# An antibody Fv against molybdopterin-guanine dinucleotide biosynthesis protein A

An isoleucine on a loop, right beside an aspartate, is our landmark on the target, bacterial molybdopterin-guanine dinucleotide biosynthesis protein A. Our binder is an antibody Fv. All structures and outcomes here come from computation, with nothing measured by experiment.

Here is the target: MKCHNVDVIEVQLVKDYIVRLTFDDGTSGEVDISKIISFEGVFKPLNDREFFSKVTVNSDIGTITWENGADISPSYLREKIINQK

And here is the starting design: VH: QITLKESGPTLVKPTQTLTLTCSFSGFSLSTSDNRVGWIRQPPGKALEWLALIYDSGKARHTTSLKTRLTISKDTSKNQVVLTMTNMDPVDTATYYCARTGQDYESYYYAFDIWGQGTTVTVSS VL: ELVLTQPPSVSAAPGQKVTISCSGSSSNLGLYIISWYQQLPGTAPKLLIYDDNKRPSGIPDRFSGSKSGTSATLGITGLQTGDEADYYCGTMPVGGSGWVFGGGTELTVL

Co-folded model of the target and the binder:
């Protein structure tokens, strides 16, 4: 199924680099962030699990973000969750 | 080859609404994490970031102009549109559109390709 | 909100080295990715340095970037008259709230 514009409305740290995401259509899923992006450049601080754990939802951009402004496209996150099956 | 080009009126009157179009090629705003921003530069002055639109259609605007700015995209036309209401002579500037984004392997948090800019004069 | 501060102007003779500083109002620039832009007279800005210290293809290695503590620095060696331009630092602010540019530095080659 082709992912369309969706918003992430909730994020929960499961463990390590795995988060549970809830989208505005009510669907949810888990994804290991370390397996879908490289922790380089703006994402390099994510190698520190304490820094990673401070992930939040920024409702203005409709996705997860970290303290240094790094974010991941909600469509990309949804695509990776759907394609895990 | 990635290109961006700004188009719109070069002269507007105070209180009018400015509409600028950024036409681009060589990338997509529908299937990748490319973003297009607008930056302006008054004559002889510094660059001022105005707005950014994400591939999701979400947008950010500079705080001081937030109530005056709207940014939108038309992915079928490869265009981004900036609308700025209630223009004033102090808004006279060259307006640039530029690409930024993150390729999850390249880490480009930078405006790597810019349009040539379009000069807008606000005068009665 | 983050403010990036640059000296308004710098100058040096041809062949010399110059540095341009970019200081953040936040004490921890280490969390930010700094980019630098060159704007030659009458032209659009051009990306010069990204990811603090990396050069896009076509930028000569006499341009360099570094970041330490509370500031970032653009270095230019072997100055040429064609380097006369305005130089801007920029970054994405914390929490994804939008982009910020420094006030710009006018480089004069005397």
């Amino acid at each position: 199924m082709k992912c369309h514009n969706v918003d992430v409305i909730e994020v929960q740290l499961v463990k390590d680099y795995i988060v549970r995401l809830t989208f505005d259509d009510g669907t949810s899923g888990e994804v290991d962030i370390s397996k879908i992006i490289s922790f380089e450049g703006v994402f390099k601080p994510l190698n520190d699990r304490e820094f990673f754990s401070k992930v939040t939802v920024n409702s203005d951009i409709g996705t997860i973000t970290w303290e240094n402004g790094a974010d991941i496209s909600p469509s990309y996150l949804r695509e990776k969750i759907i394609n895990q099956k | 080859q990635i290109t961006l080009k700004e188009s719109g009126p070069t002269l507007v009157k105070p209180t009018q609404t400015l509409t600028l179009t950024c036409s681009f090629s060589g990338f997509s705003l529908s299937t990748s994490d490319n973003r297009v921003g607008w930056i302006r530069q008054p004559p002889g002055k510094a660059l001022e970031w105005l707005a950014l639109i994400y591939d999701s259609g979400k947008a950010r605007h500079t705080t001081s102009l937030k109530t005056r700015l709207t940014i939108s995209k038309d992915t079928s036309k490869n265009q981004v549109v900036l609308t700025m209401t209630n223009m004033d002579p102090v808004d006279t500037a060259t307006y640039y559109c530029a690409r930024t984004g993150q390729d999850y392997e390249s880490y480009y948090y930078a405006f790597d390709i810019w349009g040539q800019g379009t000069t807008v004069t606000v005068s009665s | 909100e983050l403010v990036l501060t640059q000296p308004p102007s710098v100058s040096a003779a041809p062949g010399q080295k110059v540095t341009i500083s970019c200081s953040g109002s936040s004490s921890n620039l280490g969390l930010y990715i700094i980019s630098w832009y060159q704007q030659l007279p009458g032209t659009a800005p051009k990306l010069l340095i990204y990811d603090d210290n990396k050069r896009p293809s076509g930028i000569p290695d006499r341009f360099s970037g570094s970041k330490s503590g509370t500031s970032a620095t653009l270095g230019i060696t072997g100055l040429q008259t064609g380097d006369e331009a305005d130089y801007y630092c920029g970054t994405m602010p914390v929490g994804g709230s939008g982009w910020v540019f420094g006030g710009g530095t006018e480089l004069t080659v005397l």

Numbering runs sequentially along each chain, and binder residues are marked heavy or light. Each candidate is built on, and compared with, the best design so far, the incumbent.

## Heavy CDR-H2 and light CDR-L1

We check heavy K58Y in silico, and it looks like a severe downgrade. In CDR-H2, heavy Lys58 forms a salt bridge with target Asp7 and rests against target Ile61. Tyrosine trades that flexible cation for a bulky neutral ring, which may fit poorly, though this candidate cannot be placed reliably on the target. Lysine stays.

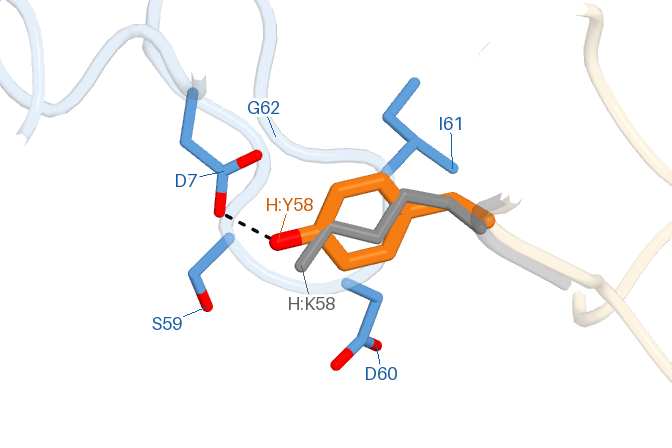
Heavy K58Y is shown with the old side chain gray, the new one orange, and target residues including Asp7 and Ile61 blue. The close-ups each come from a single predicted structure, whose polar contacts are dashed; only those that persist from model to model count as bonds in the text.

Let's talk about light L31Y, which is predicted to help binding. The leucine in CDR-L1 touches only target Phe51. Tyrosine lies against both Phe51 and Pro45, helical residues of the target, and its backbone hydrogen-bonds to target Asn68. Light Asp51 also comes to touch target Gly41. A broad ring probably covers this nonpolar patch better, and this becomes the incumbent.

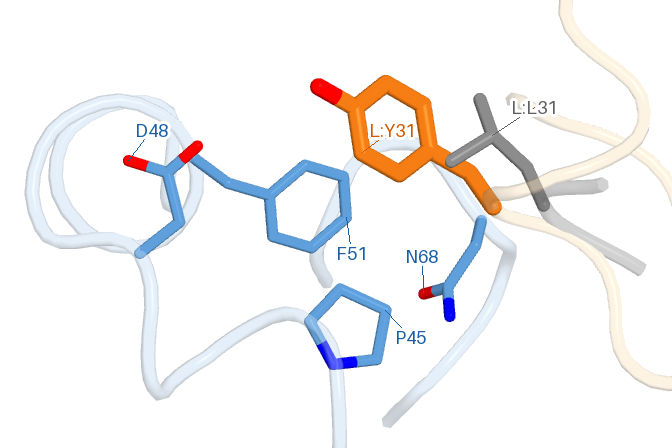
Light L31Y appears with target Pro45, Asp48, Phe51 and Asn68.

For heavy Y54F, the computed effect on binding is unfavorable. Either ring at this CDR-H2 position sits against target Ile61. Elsewhere, heavy Tyr104 gains a backbone hydrogen bond with target Ser38, while light Asp51 leaves target Gly41. The missing hydroxyl may matter, but these contacts do not explain the loss. We keep tyrosine.

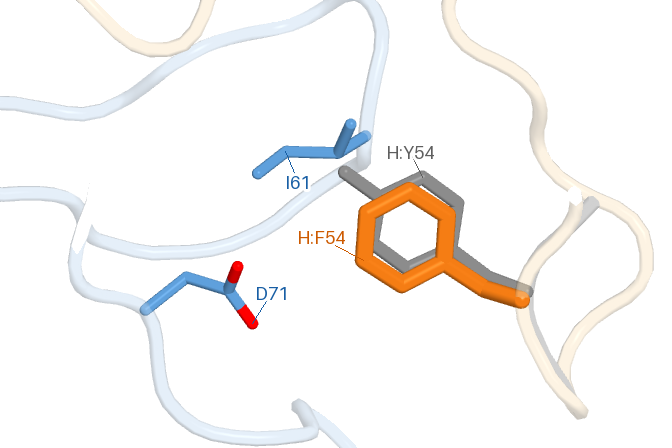
Heavy Y54F appears with target Ile61 and Asp71.

The outcome of light L29I with light I33F is a large predicted loss of binding. Within CDR-L1, light Leu29 has no lasting target contact, while light Ile33 covers target Gly41 and Val42. Phenylalanine might crowd that loop, but with paired substitutions and an uncertain structure, we cannot assign blame. Neither is kept.

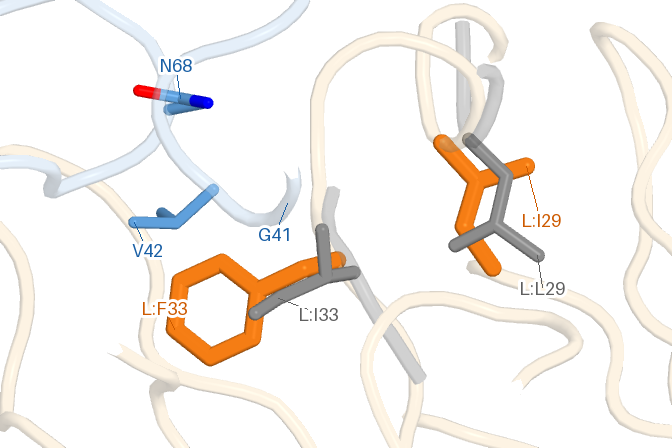
Light I33F and L29I appear with target Gly41, Val42 and Asn68.

## Around target Asp71 and the Gly41 loop

Checked in silico, heavy D33Q with light D51K looks like a downgrade. Heavy Asp33, in CDR-H1, sits near the like charge of target Asp71, and light Asp51, in CDR-L2, touches target Gly41. Glutamine should ease that repulsion, while lysine reverses a charge. Without a dependable model of the complex, their effects remain unclear, and the incumbent stands.

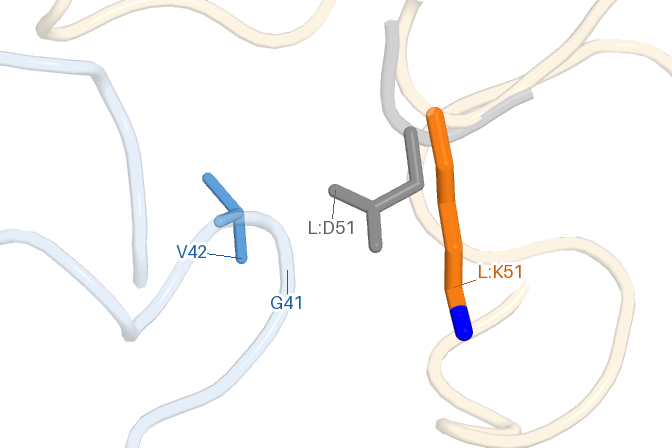
Light D51K appears with target Gly41 and Val42.

Now consider heavy E105S with heavy Y107R, which leaves predicted binding about the same. In CDR-H3, heavy position 105 makes no steady contact either way. Heavy Tyr107 leans on target Phe43, whereas arginine only grazes target Gly41. That aromatic contact seems dispensable, unless the serine compensates. We carry neither forward.

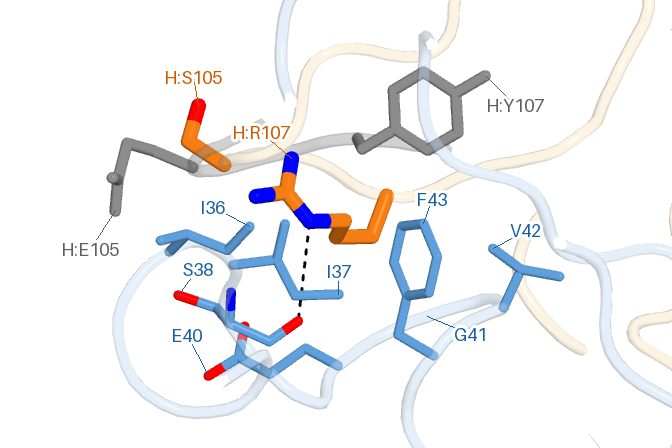
Heavy Y107R and E105S appear with target residues including Ser38, Gly41 and Phe43.

For heavy Y54S, the modelled effect on binding is strongly unfavorable. Serine removes the ring that meets target Ile61, and no trustworthy placement emerges. Since phenylalanine also falls short, this position probably needs both the ring and the hydroxyl at its tip. Tyrosine remains.

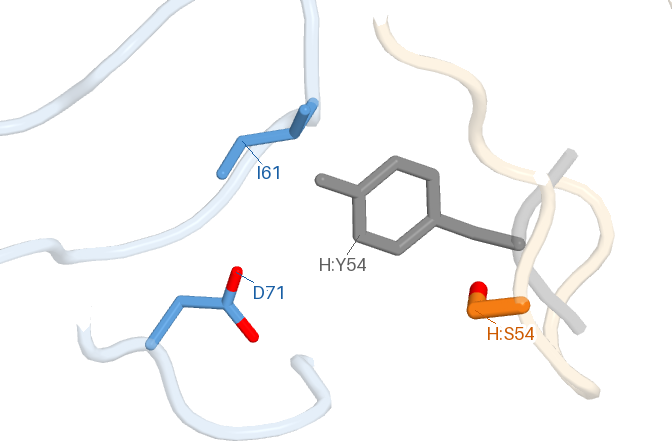
Heavy Y54S appears with target Ile61 and Asp71.

The outcome of light I33L is a predicted loss of binding. Leucine touches target Gly41 and Val42 just as isoleucine does, so the contacts offer no explanation. Perhaps isoleucine, branching closer to the backbone, fits this loop more snugly. We retain it.

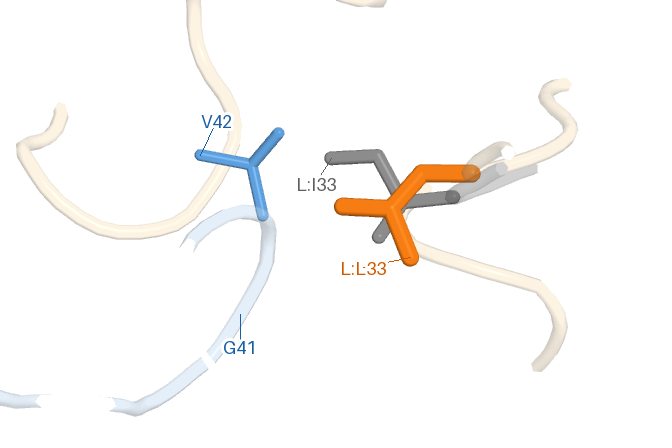
Light I33L appears with target Gly41 and Val42.

## The CDR3 loops and the patch at target Asp7

We check heavy E105Y with light V94N in silico, and it looks like a major upgrade. In CDR-L3, light Val94 simply rests on target Glu67. Asparagine hydrogen-bonds to target Asn58, lies against target Thr65 and Glu67, and pairs its backbone with that of Glu67. Heavy position 105 still lacks a steady partner, while heavy Tyr104 loses its packing on target Ile37 and Ile72 and its bond to the backbone of target Ser73.

An amide plausibly suits these polar residues, and removing a glutamate may suit an acidic site. We cannot divide the credit, and both substitutions enter the incumbent.

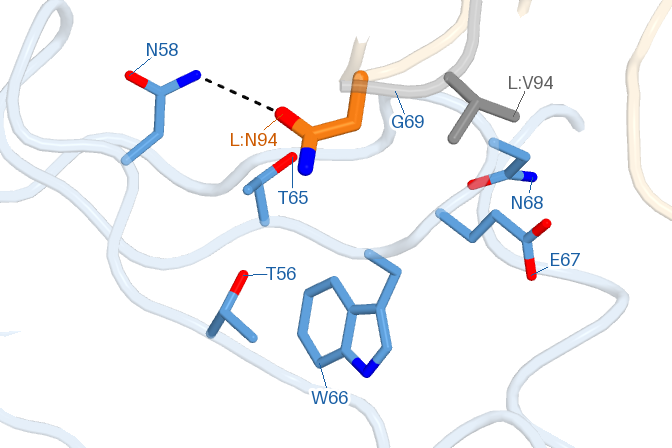
Light V94N appears with target residues including Asn58, Thr65 and Glu67.

Let's talk about heavy K58R with heavy Y108E, a pair expected to hurt binding. Arginine keeps lysine's salt bridge to target Asp7 and its contacts with target Asp60 and Ile61, adding a hydrogen bond to the backbone of target Ser59. In CDR-H3, heavy Tyr108 touches target Gly41, but glutamate finds no stable partner. That makes the glutamate the likelier culprit, though it is not tested alone. Both are dropped.

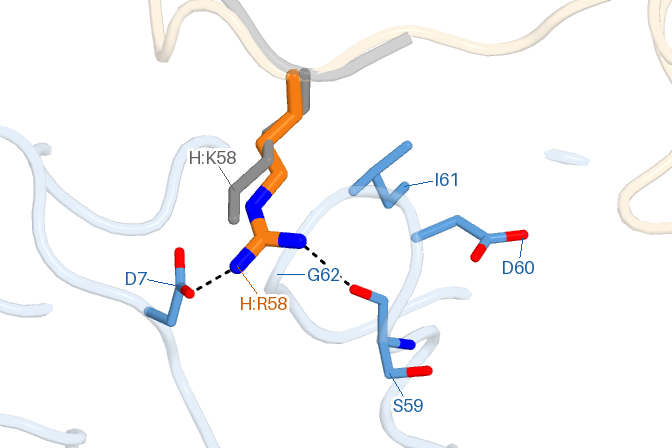
Heavy K58R appears with target residues including Asp7, Ser59, Asp60 and Ile61.

The computed effect of heavy K58L on binding is unfavorable. Leucine preserves the packing against target Asp60 and Ile61 but gives up the salt bridge to target Asp7. Packing alone appears insufficient, so lysine stays.

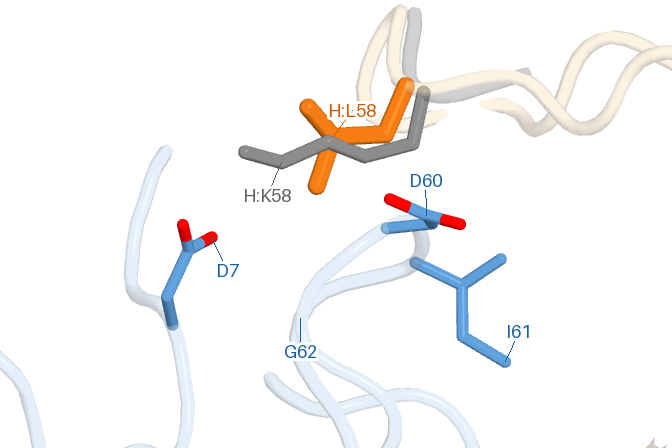
Heavy K58L appears with target Asp7, Asp60, Ile61 and Gly62.

The outcome of heavy K58H is no real change in predicted binding. Histidine replaces the salt bridge with a hydrogen bond to target Asp7, bonds to the backbone of target Asp60, and nestles against both residues and target Ile61 and Gly62. These contacts seem to make up for the lost ion pair. The incumbent keeps its lysine.

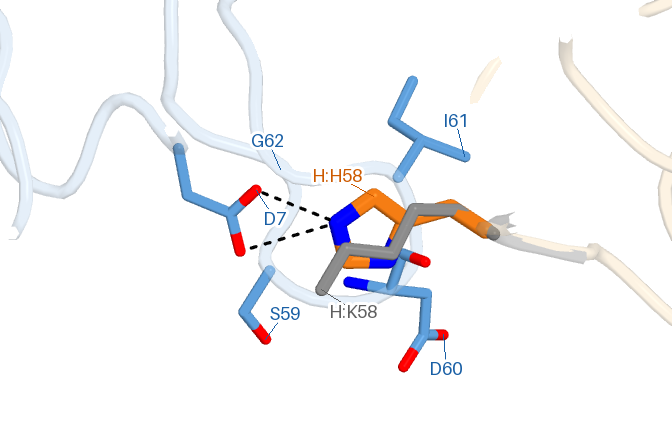
Heavy K58H appears with target residues including Asp7, Asp60, Ile61 and Gly62.

## The light-chain loops and heavy CDR-H1

Checked in silico, light Y31F with light P93S looks like an upgrade. Phenylalanine loses the hydrogen bond that light Tyr31 now makes to target Asp48, but still covers target Pro45 and Phe51 and keeps the backbone bond to target Asn68. In CDR-L3, serine, like proline, only brushes target Glu67, Asn68 and Gly69.

Meanwhile, heavy Tyr54 gains a hydrogen bond to target Asp71, and heavy Asp33 no longer sits near that charge. Replacing proline may let the loop settle differently, though this candidate does not isolate that effect. Both substitutions go forward.

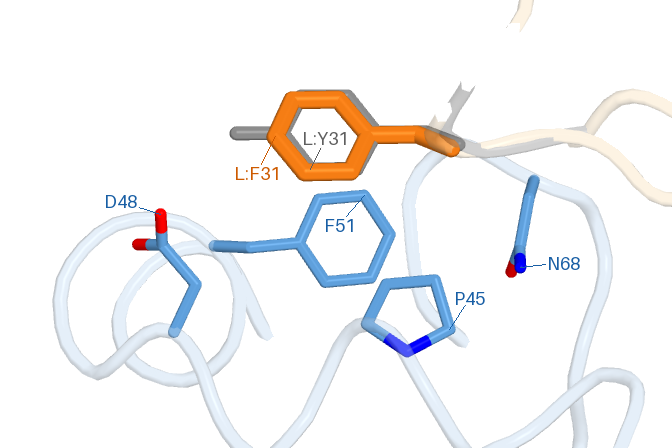
Light Y31F appears with target Pro45, Asp48, Phe51 and Asn68.

Let's turn to light I33L with light M92Y, predicted to hurt binding badly. Leucine again keeps the contacts with target Gly41 and Val42. In CDR-L3, light Met92 skims target Asn68 and Gly69, while tyrosine presses on Gly69. Leucine alone carries a cost in an earlier candidate, and the ring may add crowding. We keep neither.

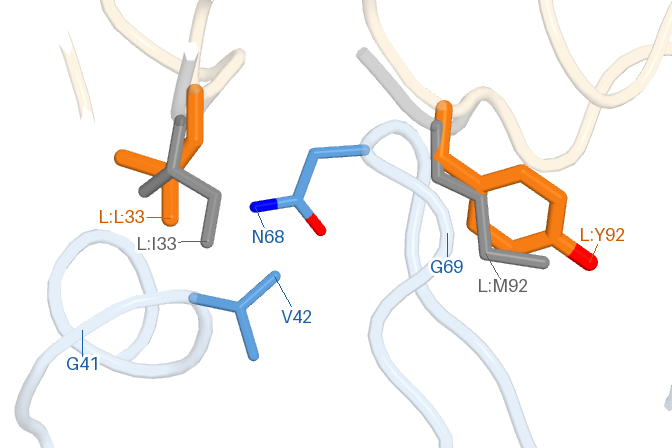
Light I33L and M92Y appear with target Gly41, Val42, Asn68 and Gly69.

For heavy N34V, the modelled effect on binding is favorable. Neither residue at this CDR-H1 position holds a target contact, and heavy Tyr54 loses its bond to target Asp71, so the contacts do not explain the gain. Valine may influence the loop's shape. It joins the incumbent.

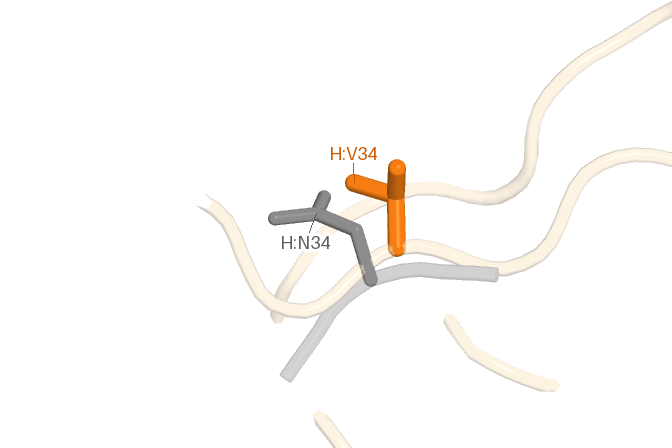
Heavy N34V appears with no target residue near enough to draw.

The outcome of light F31Y is essentially unchanged predicted binding. Tyrosine hydrogen-bonds to target Asp48, which phenylalanine simply touches, and contacts with target Pro45, Phe51 and Asn68 persist. The ring seems to be what matters, which hints that light P93S contributes to the earlier paired gain. Phenylalanine stays.

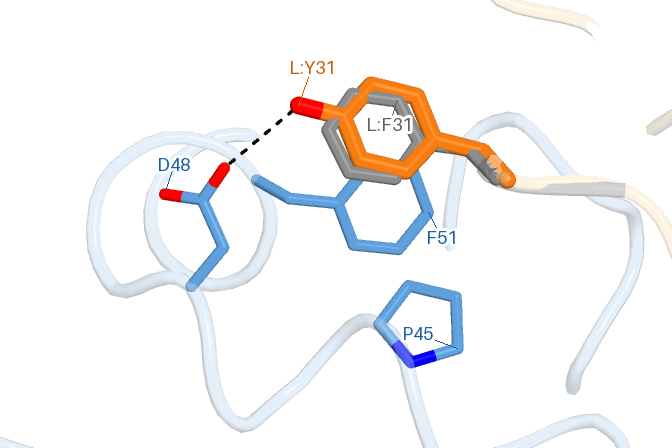
Light F31Y appears with target Pro45, Asp48 and Phe51.

## The whole interface

The best design carries heavy N34V and E105Y with light L31F, P93S and V94N. Its interface is modelled with confidence, and it is predicted to bind far better than the start.

Here is its sequence: VH: QITLKESGPTLVKPTQTLTLTCSFSGFSLSTSDVRVGWIRQPPGKALEWLALIYDSGKARHTTSLKTRLTISKDTSKNQVVLTMTNMDPVDTATYYCARTGQDYYSYYYAFDIWGQGTTVTVSS VL: ELVLTQPPSVSAAPGQKVTISCSGSSSNLGFYIISWYQQLPGTAPKLLIYDDNKRPSGIPDRFSGSKSGTSATLGITGLQTGDEADYYCGTMSNGGSGWVFGGGTELTVL

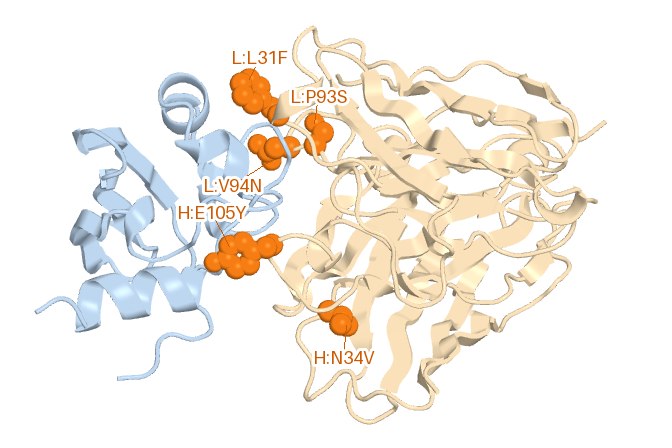
The final complex shows the target in pale blue, the binder in pale orange, and side chains that differ from the start as orange spheres.

So what does this target want? On the heavy side, the predictions favor positive or hydrogen-bonding partners for its aspartates. Heavy Arg35 pairs with target Asp71, heavy framework Lys66 with target Asp60, and heavy Lys58 with target Asp7, where histidine does about as well. Heavy Tyr54 covers our landmark, target Ile61, and valine is preferred to asparagine at heavy 34.

In the final model, heavy Tyr109 meets target Val42 and Ala70. Heavy Tyr105, without a steady contact when introduced, now lies against target Ser38, Glu40 and Phe43.

On the light side, the predictions favor an aromatic ring at light 31 for target Pro45 and Phe51, and isoleucine at light 33 for target Val42. They also favor asparagine at light 94, facing target Asn58, and serine at light 93, although each is tested only in a pair.

They argue against leucine or tyrosine at heavy 58, phenylalanine or serine at heavy 54, and leucine at light 33. More tentatively, because the evidence comes from pairs, they discourage rings at light 33 or 92 and an added acid at heavy 108.